The target is bacterial acyl carrier protein.

Target sequence: MDKQQIFNDVVGIIKDYVKDESKLENVSMETSILDDLKVNSARLVDIIIQFEDTFDIEIDDDDADNIRSIGDAVNYIAGRVGADQGAE

Starting minibinder sequence: MSMMMRRQVDSISAQGARLENAIPATNPYWDEAFALYFRIKRIIHLDPDISQAQLDDLKDNLRRLKEVYRKSQ

The two are predicted to dock like this:
Amino acid sequence: MDKQQIFNDVVGIIKDYVKDESKLENVSMETSILDDLKVNSARLVDIIIQFEDTFDIEIDDDDADNIRSIGDAVNYIAGRVGADQGAE
Amino acid sequence: MSMMMRRQVDSISAQGARLENAIPATNPYWDEAFALYFRIKRIIHLDPDISQAQLDDLKDNLRRLKEVYRKSQ
């Protein structure tokens, strides 16, 4: 799974938690989920759980705490799914 | 899971959300609050049929989150 597909999937998940969908028109790897998209922090927890379910990975609490931008999520997920591909 | 236990789980989840949302992401205690609330939500999400031991664990995490909130003020 490449980073562009991961980016599209991540944005798709976040979309359900953003009140003002116009904020999604210019998202990038640097877009802050809390500050730029105005997702409240309790909803960020729910978003991270959706990442686990969608990508079939386990995100522990220390790693979840470091996911703040779309890029943080994309890079973390890419590393985890890439590690699973190389499991041997 | 009993109706009384379900009410306690729902109460813990609602209280956790309110406490965590009340701490701005720029606050030095936010990372700790986020981690505690994430654990609460994770336990509830992974096991829809919460045991008494898991309920006790949720209560302990909520107590810790309340302490973190107090320190953040």

Every structure and effect described here is computed rather than measured.

Is F34L likely to strengthen the starting binder's hold on the target? No, it is predicted to weaken it greatly. F34, on the binder's second helix, rests against the target's L44, V45, I48, A64 and D65, a mostly hydrophobic patch. With leucine there, the binder cannot be placed reliably, so there are no new contacts to compare. Leucine is also hydrophobic, but may fill this space less well than a broad, flat ring. The starting design remains the incumbent, the best design so far.

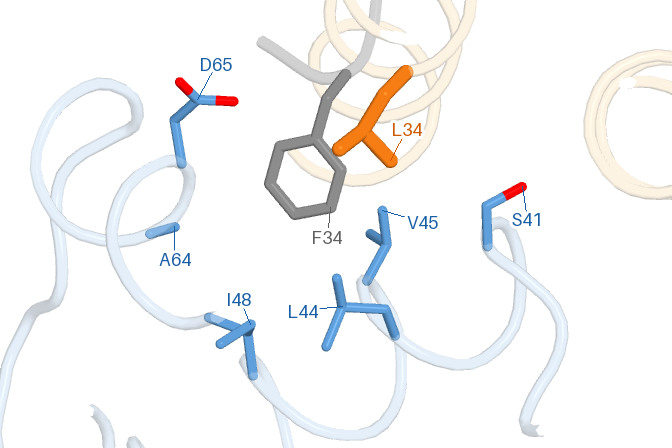
F34L, with the old side chain in gray, the new one in orange, and target residues including L44, V45, I48 and A64 in blue. Dashes in these pictures mark polar contacts in a single prediction; the text follows the consensus of the predictions, so the two can differ.

With the R42F variant, does the binder become less sticky toward the target? Yes, it is predicted to be far less sticky. R42, also on the binder's second helix, forms salt bridges with the target's E52 and E58 and a hydrogen bond to the backbone of target I59. Phenylalanine's side chain has neither a charge nor a hydrogen bond donor, which may be why the variant finds no dependable binding position. R42 stays.

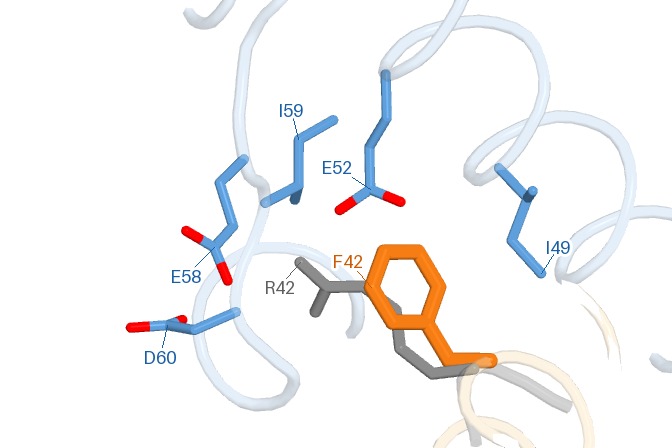
R42F laid onto the earlier design's pose, beside target E52, E58 and I59.

Which word suits the F34Y variant's predicted binding, stronger or weaker? Much weaker. Tyrosine keeps the ring that lies against the target's L44, V45 and I48 and adds only a hydroxyl, yet the arrangement of the complex becomes uncertain. Plausibly the patch lacks room for that group, or buries it without a hydrogen bond partner. The incumbent keeps F34.

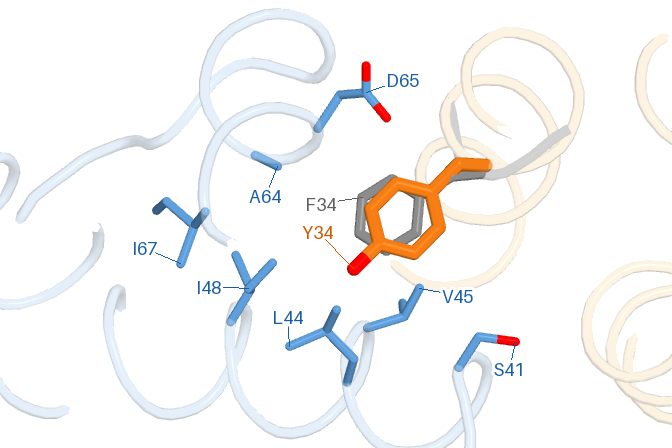
F34Y superimposed on the earlier pose, with target L44, V45, I48, A64 and I67.

If R42H were the only difference from the incumbent, would binding remain the same? No, it would be expected to fall sharply. Histidine can form hydrogen bonds, but it is shorter than arginine and usually uncharged, so it probably cannot replace the salt bridges to the target's E52 and E58. No trustworthy placement emerges to confirm this, and the change is dropped.

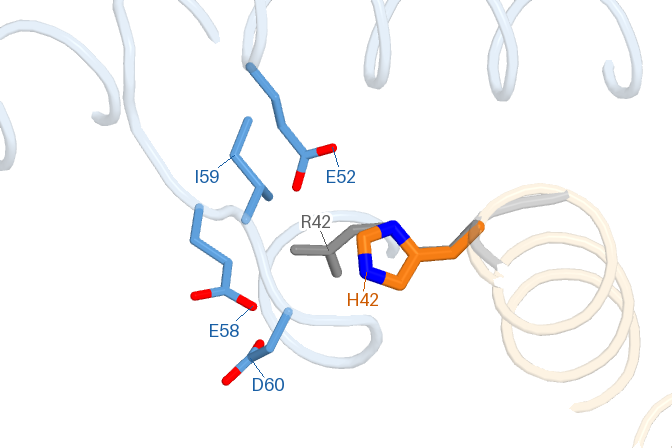
R42H overlaid on the earlier pose, near target E52, E58, I59 and D60.

Is A35R likely to strengthen binding? Yes, the predicted gain is large. The alanine, on the binder's second helix, simply touches the target's D61. Arginine keeps that contact and adds a salt bridge to target D65. Nearby, binder F38 gains contact with target I49, and binder R39 settles against target D61. A long, positive side chain seems well matched to this acidic stretch, and A35R joins the incumbent.

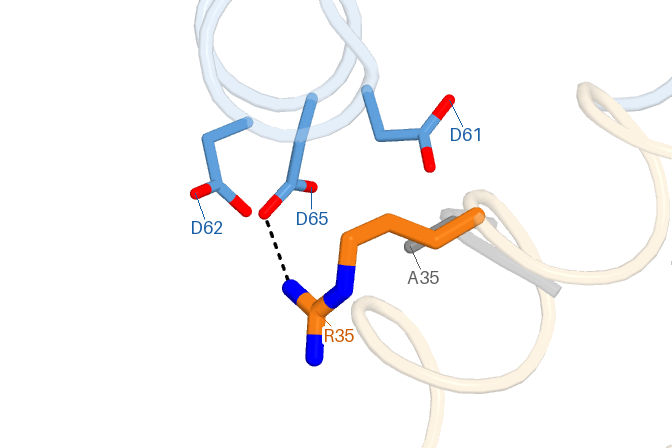
A35R with the target's D61, D62 and D65.

Does D31G make the binder less sticky toward the target? No, it is predicted to become stickier. D31, on the binder's second helix, forms a salt bridge with the target's R68 but also presses its negative charge close to target D65. Glycine gives up the bridge and only grazes D65. Binder R35 gains a salt bridge to target D62, while binder R39 loses its packing against target D61. Relief from charge repulsion probably helps outweigh the losses. D31G is carried forward.

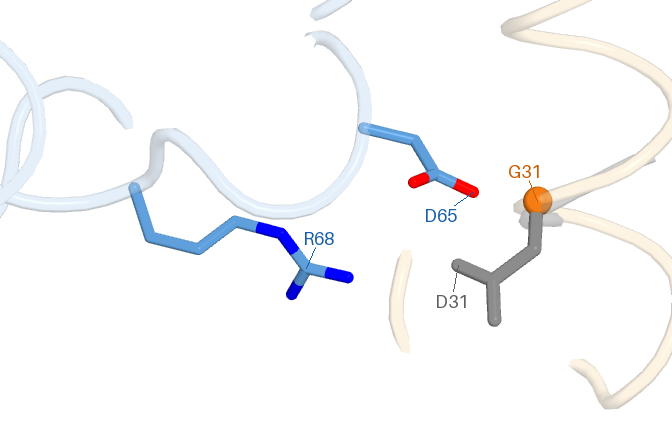
D31G beside the target's D65 and R68.

Is stronger or weaker the word for the R35E variant's modelled binding? Weaker, by a wide margin. The binder's arginine lies against target D61 and D65 and pairs its charge with target D62 and D65. Glutamate holds no lasting contact with the target, and the binder shifts position. The likely cause is repulsion from an acid placed among acids. R35 is retained.

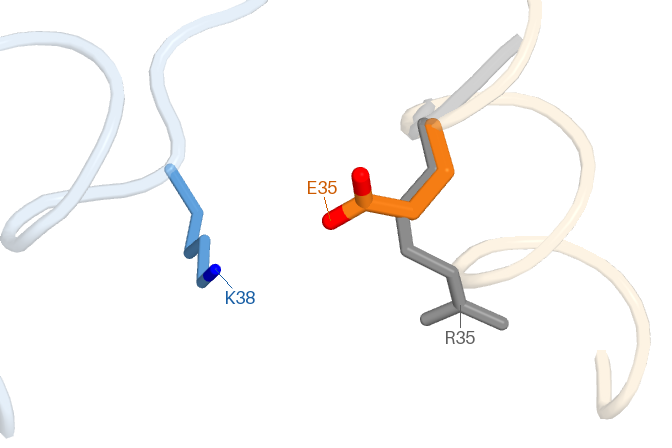
R35E with the target's K38, the old binder laid onto the new pose.

If R42V alone set a variant apart from the incumbent, would binding be unchanged? No, a steep decrease is predicted. Valine's short, nonpolar side chain cannot reproduce arginine's links to target E52, E58 and the I59 backbone, and the binder again has no reliable placement. Together with the phenylalanine and histidine steps, this suggests that the position needs both reach and positive charge. The incumbent stands.

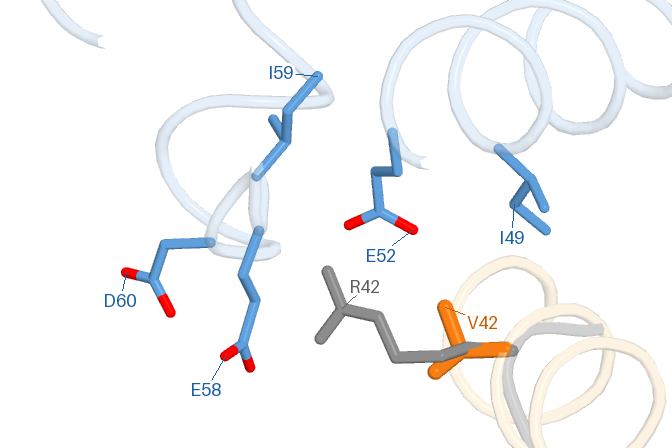
R42V set onto the earlier pose, near target I49, E52, E58 and I59.

Is H45R likely to improve binding? No, it is predicted to weaken it. H45, further along the binder's second helix, leans on the target's I49 and D53 and forms a hydrogen bond with the latter. Arginine still meets I49 and makes a salt bridge with D53. That looks like a fair exchange, so the contacts do not explain the loss. H45 stays.

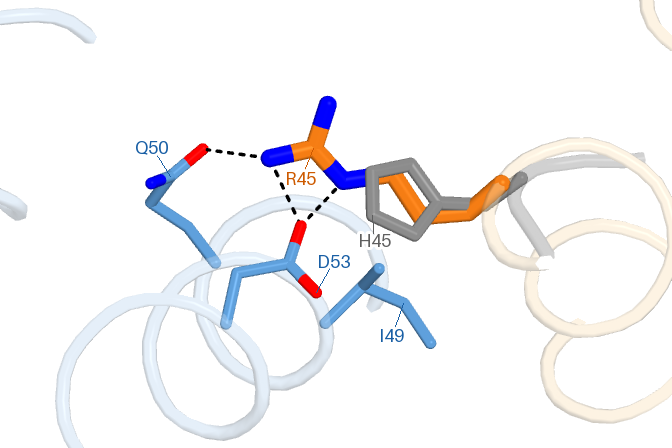
H45R alongside target I49, Q50 and D53.

With F38V, does the binder lose stickiness toward the target? Yes, a great deal in the prediction. F38, a helical turn beyond F34 on the binder, spreads across the target's V45, I48, I49, D61 and A64, whereas valine reaches only V45. Other contacts rearrange too: binder R42 trades target E58 for D61, binder R35 loses packing against target D65, and a hydrogen bond to target S41 passes from binder W30 to binder N21. Valine is probably too small to cover the hydrophobic surface, and the incumbent keeps F38.

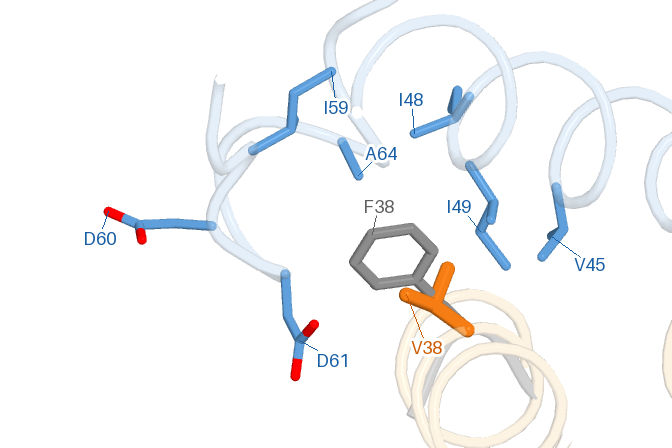
F38V among target V45, I48, I49, D61 and A64.

Which describes the F34G variant's expected binding, stronger or weaker? Far weaker. Glycine removes the whole side chain that sits against the target's L44, V45, I48 and A64, and no convincing complex is modelled. It probably leaves a gap in the interface and may also loosen the binder's helix. F34 is kept.

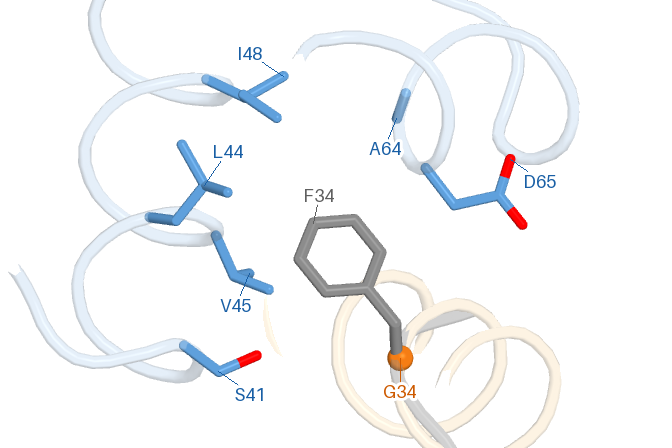
F34G placed on the earlier pose, with target L44, V45, I48 and A64.

If R35A were the sole change to the incumbent, would binding hold steady? No, it is predicted to decrease. Returning to alanine removes the salt bridges to the target's D62 and D65 and leaves only a glancing touch on target D61. The binder's arginine thus appears to remain useful even with the negative charge at binder position 31 gone, and it stays.

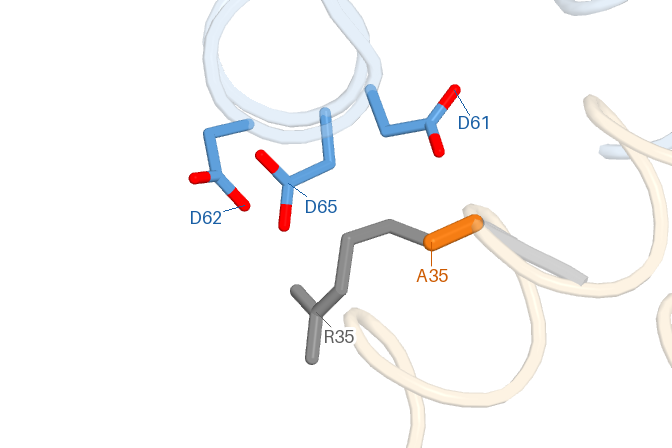
R35A next to target D61, D62 and D65.

Is K41R likely to tighten binding? Yes, an improvement is predicted. At this site on the binder's second helix, lysine and arginine both lie against the target's V45 and form a salt bridge with target D46. The only added contact is elsewhere, as binder R39 again rests on target D61. Arginine's broader charged group may pair with the aspartate more favorably, though the contacts alone do not establish that. K41R enters the incumbent.

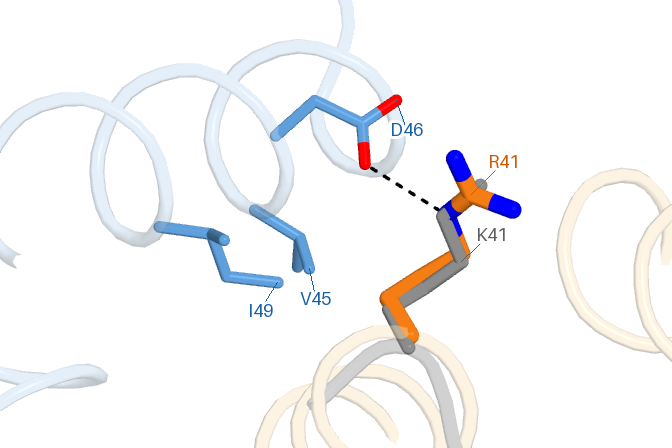
K41R with target V45, D46 and I49.

Does the R41E variant stick less well to the target? Yes, it is expected to be less sticky. Glutamate preserves the contact with target V45, but where arginine makes a salt bridge, it puts a negative charge next to target D46. Since the packing survives, the reversed charge is the likeliest explanation. R41 remains.

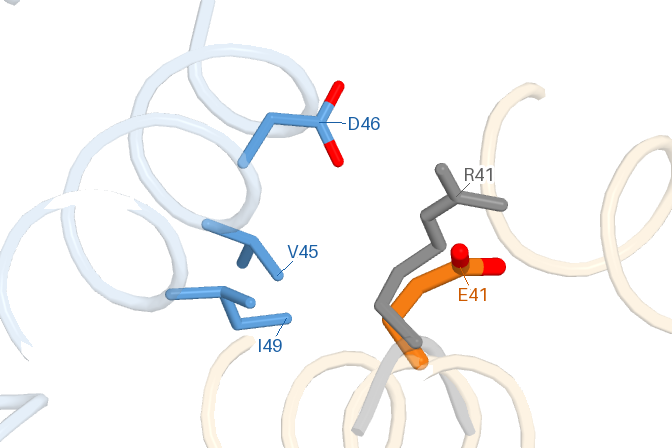
R41E beside target V45, D46 and I49.

Stronger or weaker: which fits the E20L variant's predicted binding? Stronger. E20, on the binder's first helix, touches the target's S41 and forms hydrogen bonds with it and with the backbone of target A42. Leucine keeps only the packing against S41, and binder N21 no longer packs against A42. These losses do not account for a gain. One possibility is that a neutral side chain is easier to bury against an acidic target than a negative one. E20L is carried forward.

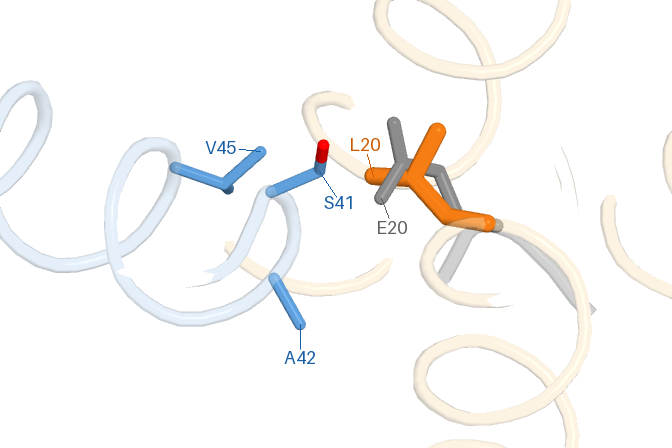
E20L near the target's S41, A42 and V45.

If F38L were the only departure from the incumbent, would binding remain the same? Yes, it is predicted to stay about the same. Leucine holds on to the target's V45 and I49 but lets go of its I48, D61 and A64. Binder W30 and R42 gain packing against target D65 and I49 respectively, while binder F34 and R39 lose theirs against target I48 and D61. Leucine reaches further than valine, apparently far enough to stand in for the ring. With no clear gain from this step, F38 stays.

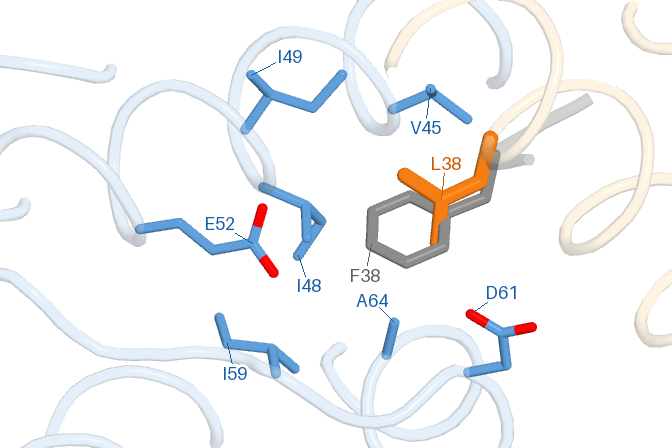
F38L amid target V45, I48, I49, D61 and A64.

The best design overall is E20L/D31G/A35R/K41R, which is predicted to bind far better than the start and has a confidently modelled interface.

Its sequence: MSMMMRRQVDSISAQGARLLNAIPATNPYWGEAFRLYFRIRRIIHLDPDISQAQLDDLKDNLRRLKEVYRKSQ

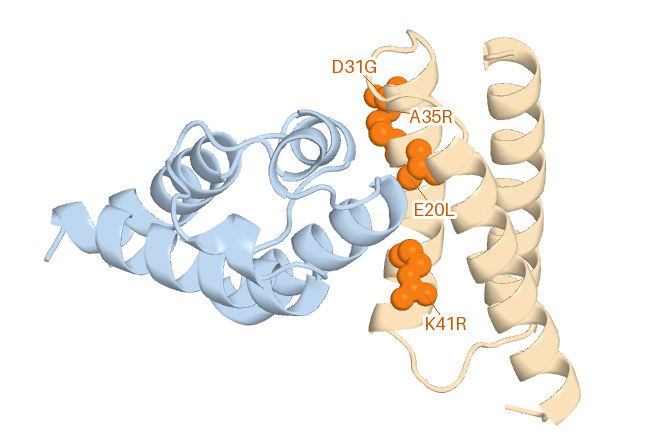
The whole final complex, with the target in pale blue, the binder in pale orange, and the side chains that differ from the start as orange spheres.

What does this target want from a binder? The predictions favor a helix with a hydrophobic center flanked by positive charge. Binder positions 34 and 38 cover the target's patch around V45 and I48. Position 34 favors phenylalanine strongly over leucine, tyrosine or glycine, while 38 accepts phenylalanine or leucine but fares poorly with valine. Around them, arginine is favored at binder position 35 for target D62 and D65, at 41 for target D46, and at 42 for target E52 and the I59 backbone. Binder N21, W30, Y37 and R39 also make contact, though no step tests them.

The predictions disfavor acidic side chains at binder positions 20, 31, 35 and 41, with leucine preferred at 20 and glycine at 31. Positive charge does not help everywhere, however: at binder position 45, facing the target's I49 and D53, they favor histidine over arginine.